The target is a stress-response A/B barrel domain-containing protein from Rhodobacterales.

Target sequence: MIRHCVMLRLRPDHDPAELAAVMHGLDQVAARLPGCSAFVHGRNRDFEAKSPDHPYGFTLDFTSEPDLQRYAADDAHRRLGARLVALCVGGADGILVFDLEGPDPAG

Starting minibinder sequence: GESEEELKYSKFFAKIRVFNLLRRGLITKEKLKEAFEIIEKLKSEEEVKEYIEKLMKNLEKVDKEEAKKYIKENAEEYAQFYTF

Nothing here was measured experimentally; all structures and binding effects are computational predictions.

The first trial introduced Y9N/F13W/K68R/F84L into the binder and was predicted to impair binding severely relative to the starting design, which served as the reference. Originally, binder Y9 and F13 in helix 1 lay against the target helix spanning L68 to A73, while binder K68 grazed target D93. The binder's last residue, F84, packed against target G81, L84 and I95, and its backbone hydrogen-bonded to target Y71 and H77. The variant could not be placed reliably on the target, and the loss could not be traced to one mutation.

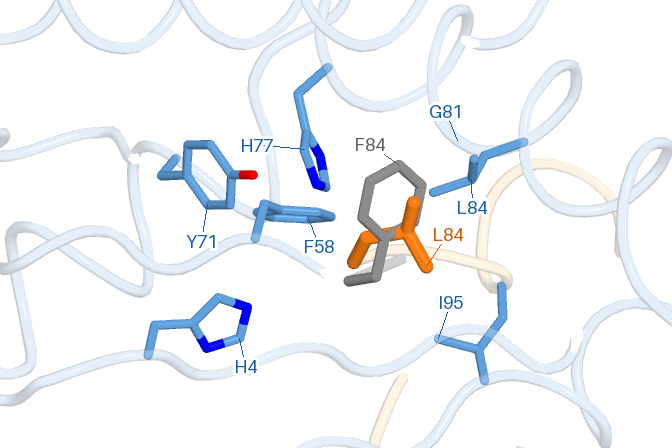
Binder F84L, with the old side chain in gray, the new one in orange, and target residues including Y71, H77, L84 and I95 in blue. Each close-up shows one of several predicted models, with close polar atoms joined by dashes; some don't hold up in repeat predictions, and the text doesn't count them.

The F13N/R23Y/Y82M/F84L form was predicted to perform far worse than the reference. It gave up the aromatic rings at binder positions 13, 82 and 84, along with the charge that let binder R23 form a salt bridge to target D93. Again no dependable binding mode emerged. F84L was common to both trials, but so was a change at position 13.

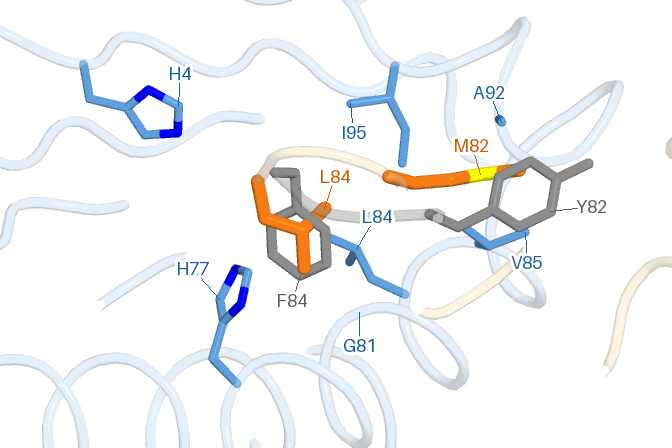
Binder F84L and Y82M, with target H77, L84, V85, A92 and I95.

The computed effect of Y9N/F13Y was strongly favorable, and this variant became the reference. Binder N9 kept the old tyrosine's contacts with target Q69 and R70 but no longer reached A73. Binder Y13 covered target L68, Q69 and A72, as phenylalanine had. A small amide and an added hydroxyl may suit this partly polar surface, though the contacts did not explain so large a gain.

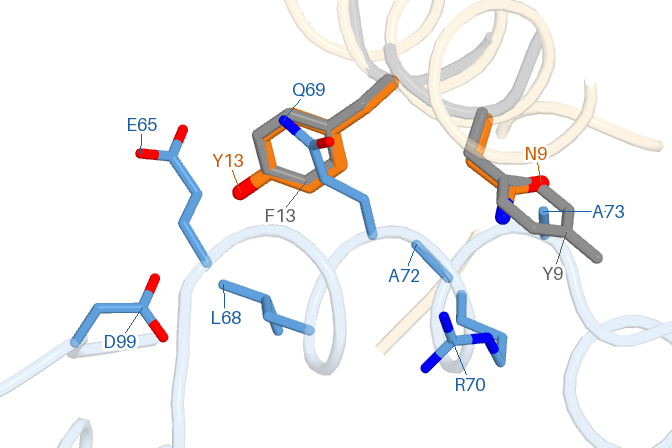
Binder F13Y and Y9N, with target L68, Q69, R70, A72 and A73.

Following F12Y/Y82I, the modelled complex showed essentially unchanged binding, and the reference was kept. Binder Y12 retained the ring's packing against target A72, A73 and R78 and added a hydrogen bond to R78. In the binder's terminal loop, I82 only brushed target V85 and A92, whereas tyrosine had rested on A92. A gain and a loss may have cancelled, or neither may have mattered much.

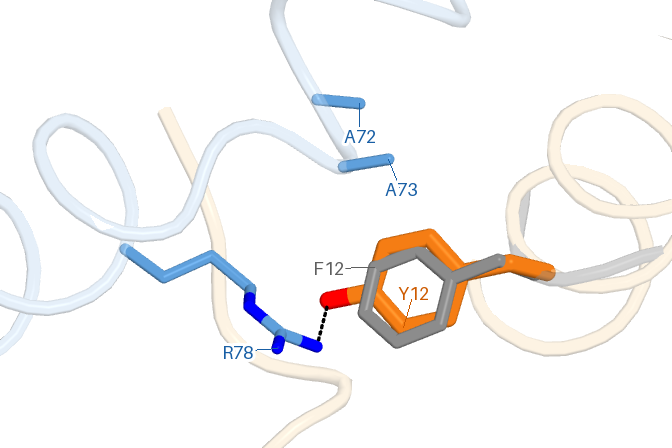
Binder F12Y, with target A72, A73 and R78.

When introduced into the binder, Y13W/F84E greatly weakened predicted binding. In the reference, binder Y13 lay on target L68, Q69 and A72, and binder F84 sat among target L84, V85, A92 and I95. The variant had no trustworthy docked position. A charged glutamate is probably costly to bury among such nonpolar residues, and tryptophan may also have been too bulky at position 13.

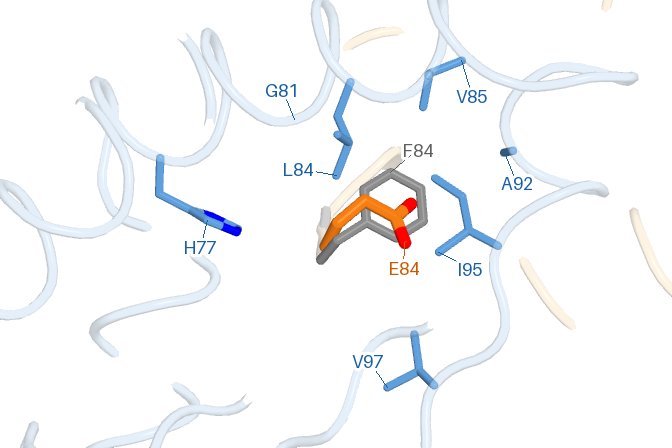
Binder F84E, with target H77, L84, V85, A92 and I95.

The N9D/Q80D form performed worse than the reference in the predictions. Binder D9 stayed against target Q69 and R70 and gained a salt bridge to R70. In binder helix 4, D80 replaced the glutamine's hydrogen bond to target R78 with another salt bridge. Exposed ion pairs often fail to repay the cost of stripping water from their charges, which may have been the case here.

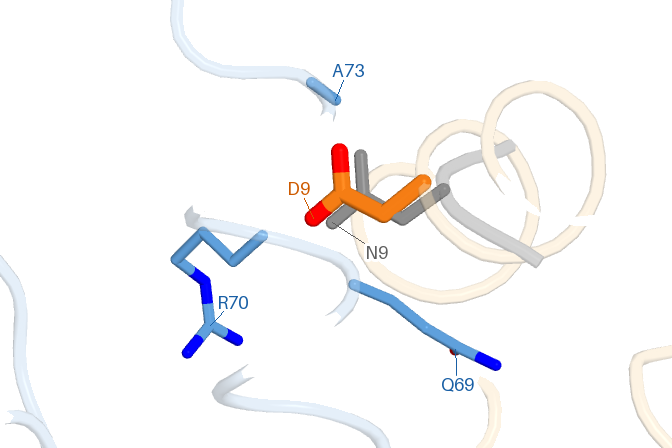
Binder N9D, with target Q69, R70 and A73.

S10A/Y82L had a favorable predicted effect, and both mutations were carried forward. The contacts hardly moved: binder position 10 still grazed target Q69, and binder L82 took over the packing against target A92. Alanine generally stabilizes a helix better than serine, and leucine seemed to reach A92 better than isoleucine had, but the two contributions were not separated.

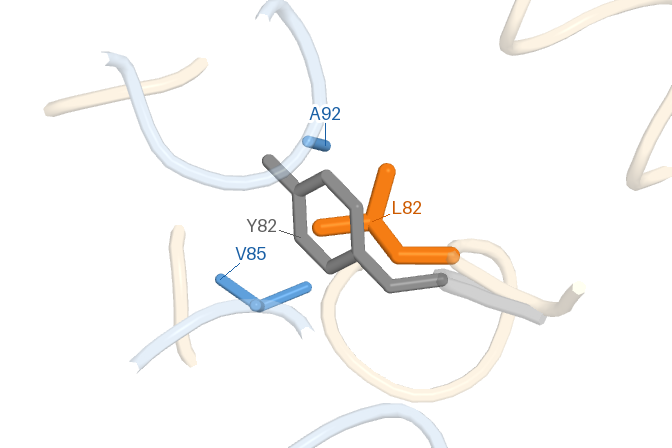
Binder Y82L, with target V85 and A92.

Following S3A/L22A, the complex showed poorer computed binding, so neither mutation was kept. These positions in binder helix 1 made no lasting contact with the target before or after, and a salt bridge even appeared between binder K68 and target D93. The contacts therefore did not explain the decline. Shortening the leucine may have loosened the binder's own packing.

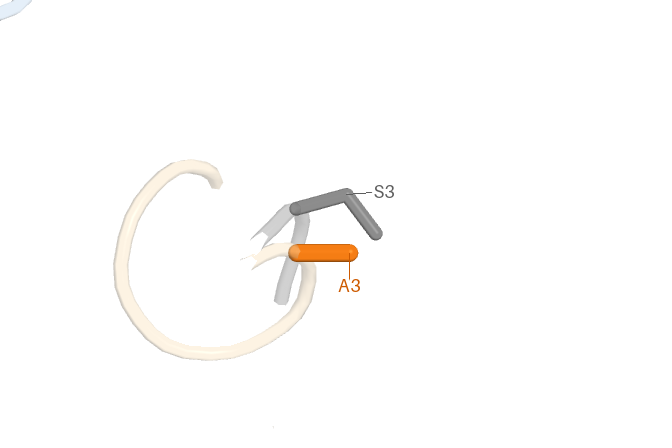
Binder S3A, with no target residue near enough to draw.

Introducing G1N/T83V had no clear effect on predicted binding, and the reference stood. The binder's first residue had no stable partner on the target in either form. In the terminal loop, binder V83 kept threonine's contacts with target H77 and R78 and added A72. The two side chains have nearly the same shape, so the hydroxyl appeared dispensable.

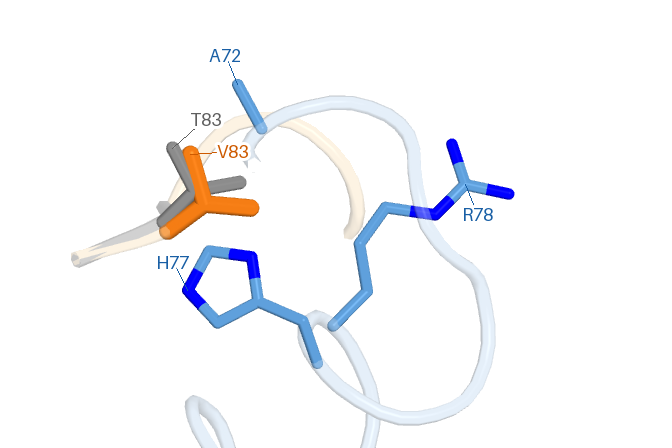
Binder T83V, with target A72, H77 and R78.

The F19V/A67M form was predicted to fare much worse than the reference. Neither binder position, in helices 1 and 4 respectively, engaged the target steadily, yet binder T83 lost its packing against target H77. This suggested an indirect effect, since removing a large ring or adding bulk can shift a small protein's helices and the loop they support.

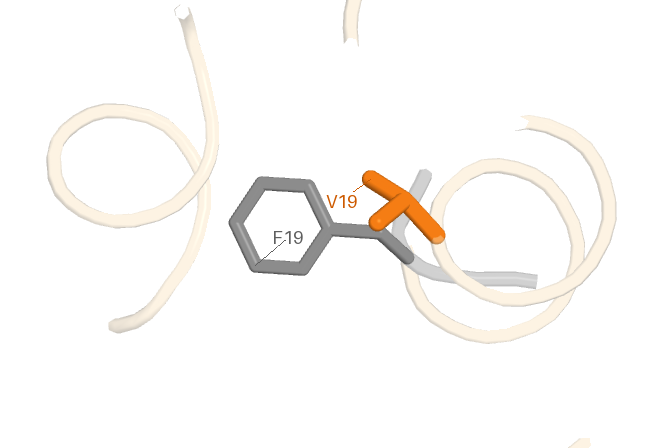
Binder F19V, with no target residue within drawing distance.

For E5R/F12N/R23Q/F84Q, the modelled effect was strongly unfavorable. Binder E5 had lightly touched target R70, so arginine there risked repulsion, while R23Q removed the charge paired with target D93. Amides also replaced the binder rings that had covered target A72 and A73 (F12) and the nonpolar patch around target I95 (F84). No reliable complex was obtained, and any of these losses could have contributed.

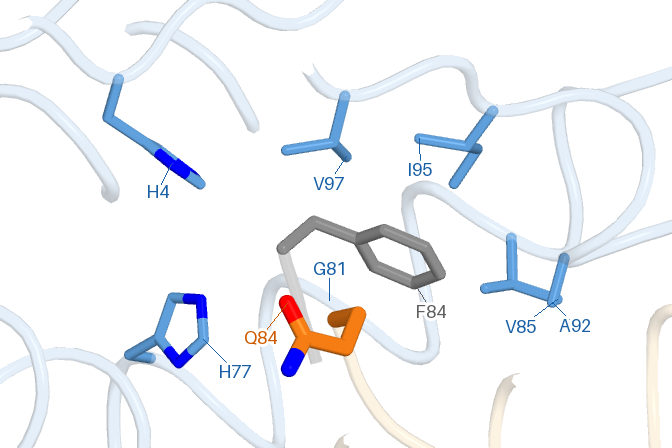
Binder F84Q, with target H4, H77, V85, A92 and I95.

Following R23Y/L82S/F84Y, the complex showed weaker predicted binding, and the reference stayed. Binder Y23 traded the salt bridge to target D93 for packing and hydrogen bonds with that residue, while binder K68 picked up a salt bridge to it. Binder S82 contacted target A82 instead of A92. Binder Y84 preserved the backbone hydrogen bonds to target H4, Y71 and H77, gaining G81 and V97 but also losing A92. An aromatic ring at position 84 thus remained compatible with the binding mode, and uncovering A92 was one possible cost.

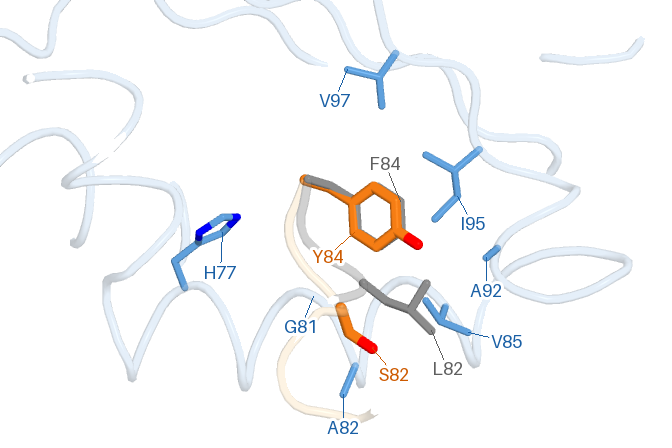
Binder F84Y and L82S, with target H77, A82, V85, A92 and V97.

When introduced together, E6L/L55V/M56R left computed binding about the same and were not adopted. Binder L6, like the glutamate before it, only skimmed target P66 and R70. Positions 55 and 56 in binder helix 3 made no persistent target contact in either form, consistent with the neutral result.

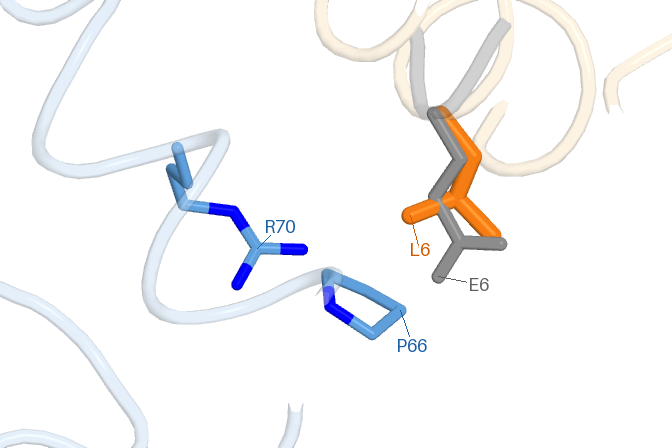
Binder E6L, with target P66 and R70.

The I16V/E45P/E46K form was predicted to outperform the reference and replaced it. Binder V16 lost isoleucine's faint contact with target A72, and positions 45 and 46 in helix 3 remained outside the interface. Meanwhile, binder F84 gained packing against target G81, and binder T83 lost it against target R78. The terminal loop may have settled differently, or proline may have steadied the beginning of helix 3, but no single mutation could be credited.

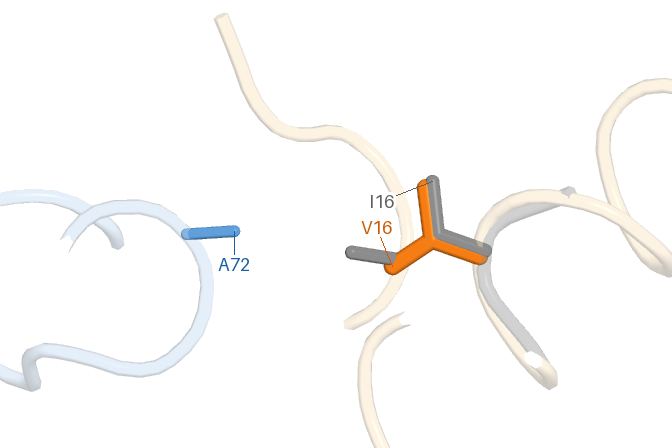
Binder I16V, with target A72.

The predicted effect of A10T/F12R/Y13F/F84I was highly unfavorable. Binder A10 had only grazed target Q69, and Y13F restored a residue that had packed in the starting design. The likelier causes were therefore F12R, which put a positive charge where a ring had lain against target R78, and F84I, which offered the nonpolar patch a smaller, branched side chain. The variant yielded no credible bound structure in which to check this.

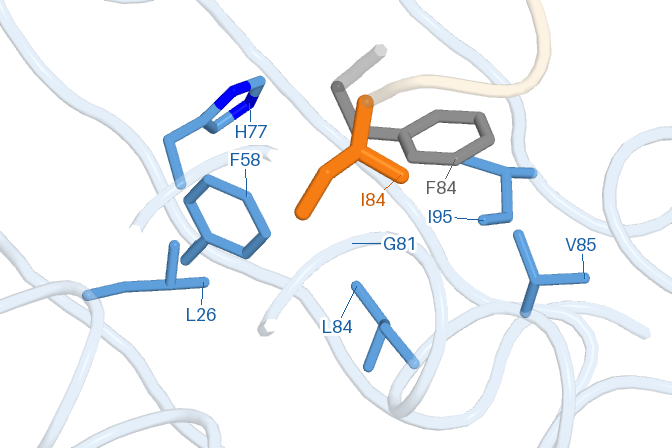
Binder F84I, with target F58, H77, L84, V85 and I95.

Following E6L/V18T/Y70F/T83V, the modelled complex showed improved binding, and all four mutations entered the reference. Binder E6 had packed against target P66, whereas L6 lightly touched P66 and R70. Binder V83 rested on target H77 as threonine had, and binder positions 18 and 70 had no sustained target contact. Since E6L and T83V had each appeared in a neutral trial, the gain may have come from V18T, Y70F or the combination; the contacts did not settle it.

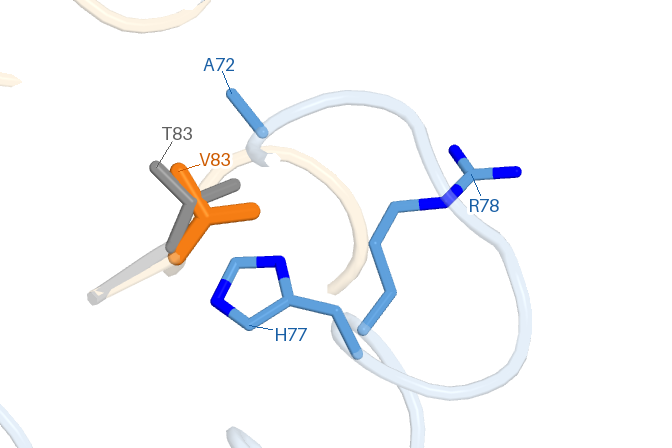
Binder T83V, with target A72, H77 and R78.

Introducing I52M/E65K made no appreciable difference to predicted binding, and the reference was retained. These positions in binder helices 3 and 4 formed no steady contacts with the target before or after. The binder apparently tolerated this pairing of a nonpolar swap and a charge reversal.

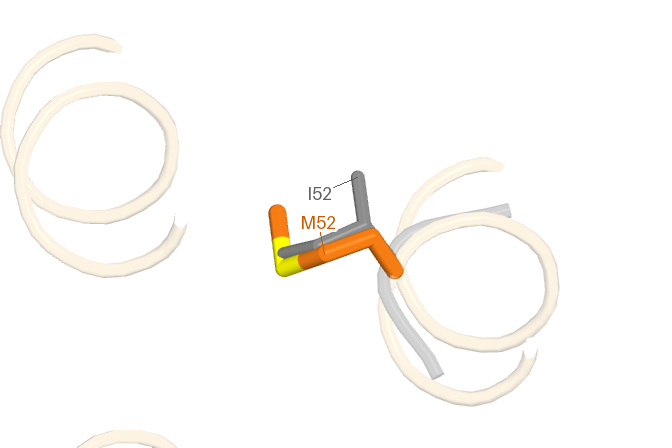
Binder I52M, with no target residue close enough to show.

The S3A/R17Q/A67M form was computed to be on a par with the reference and was not kept. None of the mutated residues engaged the target consistently, although binder K49 gained a salt bridge to target E65 and binder N9 lost its packing against target R70. Because S3A and A67M were tolerated here, L22A and F19V became the likelier causes of the earlier declines, with the caveat that the surrounding sequence differed.

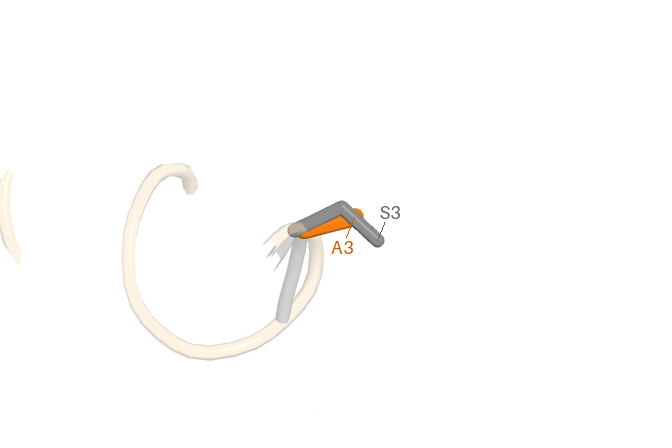
Binder S3A, with no target residue in drawing range.

F12W/R23Y/F84E had a strongly unfavorable effect on predicted binding. It enlarged the binder ring that had lain on target A72, A73 and R78, removed the arginine paired with target D93, and again offered a carboxylate to the nonpolar patch. The variant could not be docked with confidence. F84E was a plausible cause, though it was never tested alone.

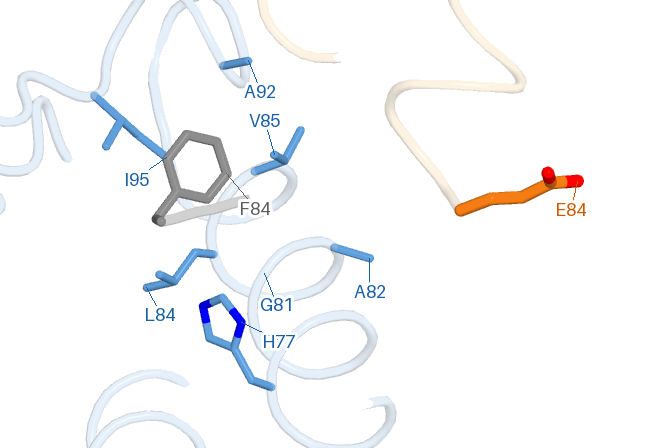
Binder F84E, laid onto the earlier design's pose, with target H77, G81, L84, V85, A92 and I95.

The best design overall was the reference established by E6L/V18T/Y70F/T83V, which also carried Y9N/F13Y, S10A/Y82L and I16V/E45P/E46K. It was predicted to bind far better than the starting design, and its interface was modelled with confidence.

Final sequence: GESEELLKNAKFYAKVRTFNLLRRGLITKEKLKEAFEIIEKLKSPKEVKEYIEKLMKNLEKVDKEEAKKFIKENAEEYAQFLVF

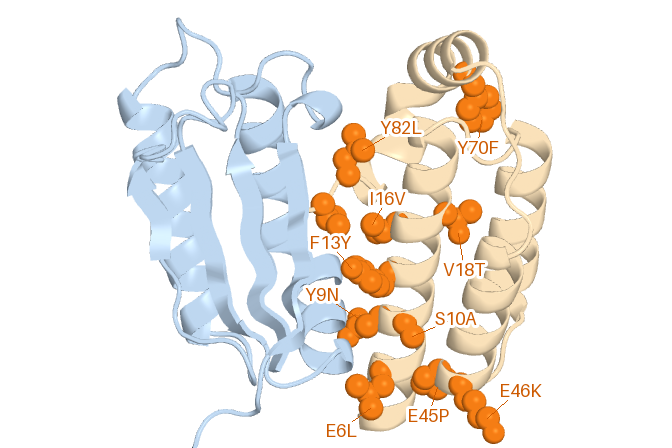
The whole final complex, with the target in pale blue, the binder in pale orange, and side chains that differ from the start as orange spheres.

For this target, the predictions favored a binder ending in F84, with its ring against target G81, L84, V85, A92 and I95 and its backbone hydrogen-bonded to target Y71 and H77. Beside it, they favored leucine at binder position 82 to cover target A92, and a small branched residue, valine or threonine, at 83 against target H77. In binder helix 1, the preferred arrangement was a neutral N9 against target Q69 and R70, phenylalanine or tyrosine at 12 over target A72, A73 and R78, Y13 over target L68, Q69 and A72, and a positively charged R23 paired with target D93.

The predictions argued most strongly against nonaromatic residues at binder position 84. Every such variant lost a reliable binding mode, although each also changed position 12 or 13. Tryptophan at 13, paired aspartates at 9 and 80, and replacements of R23 likewise appeared only in designs with weaker predicted binding. The same held for shrinking binder F19 or L22, which suggests keeping the large nonpolar residues that may support the fold even where they do not touch the target.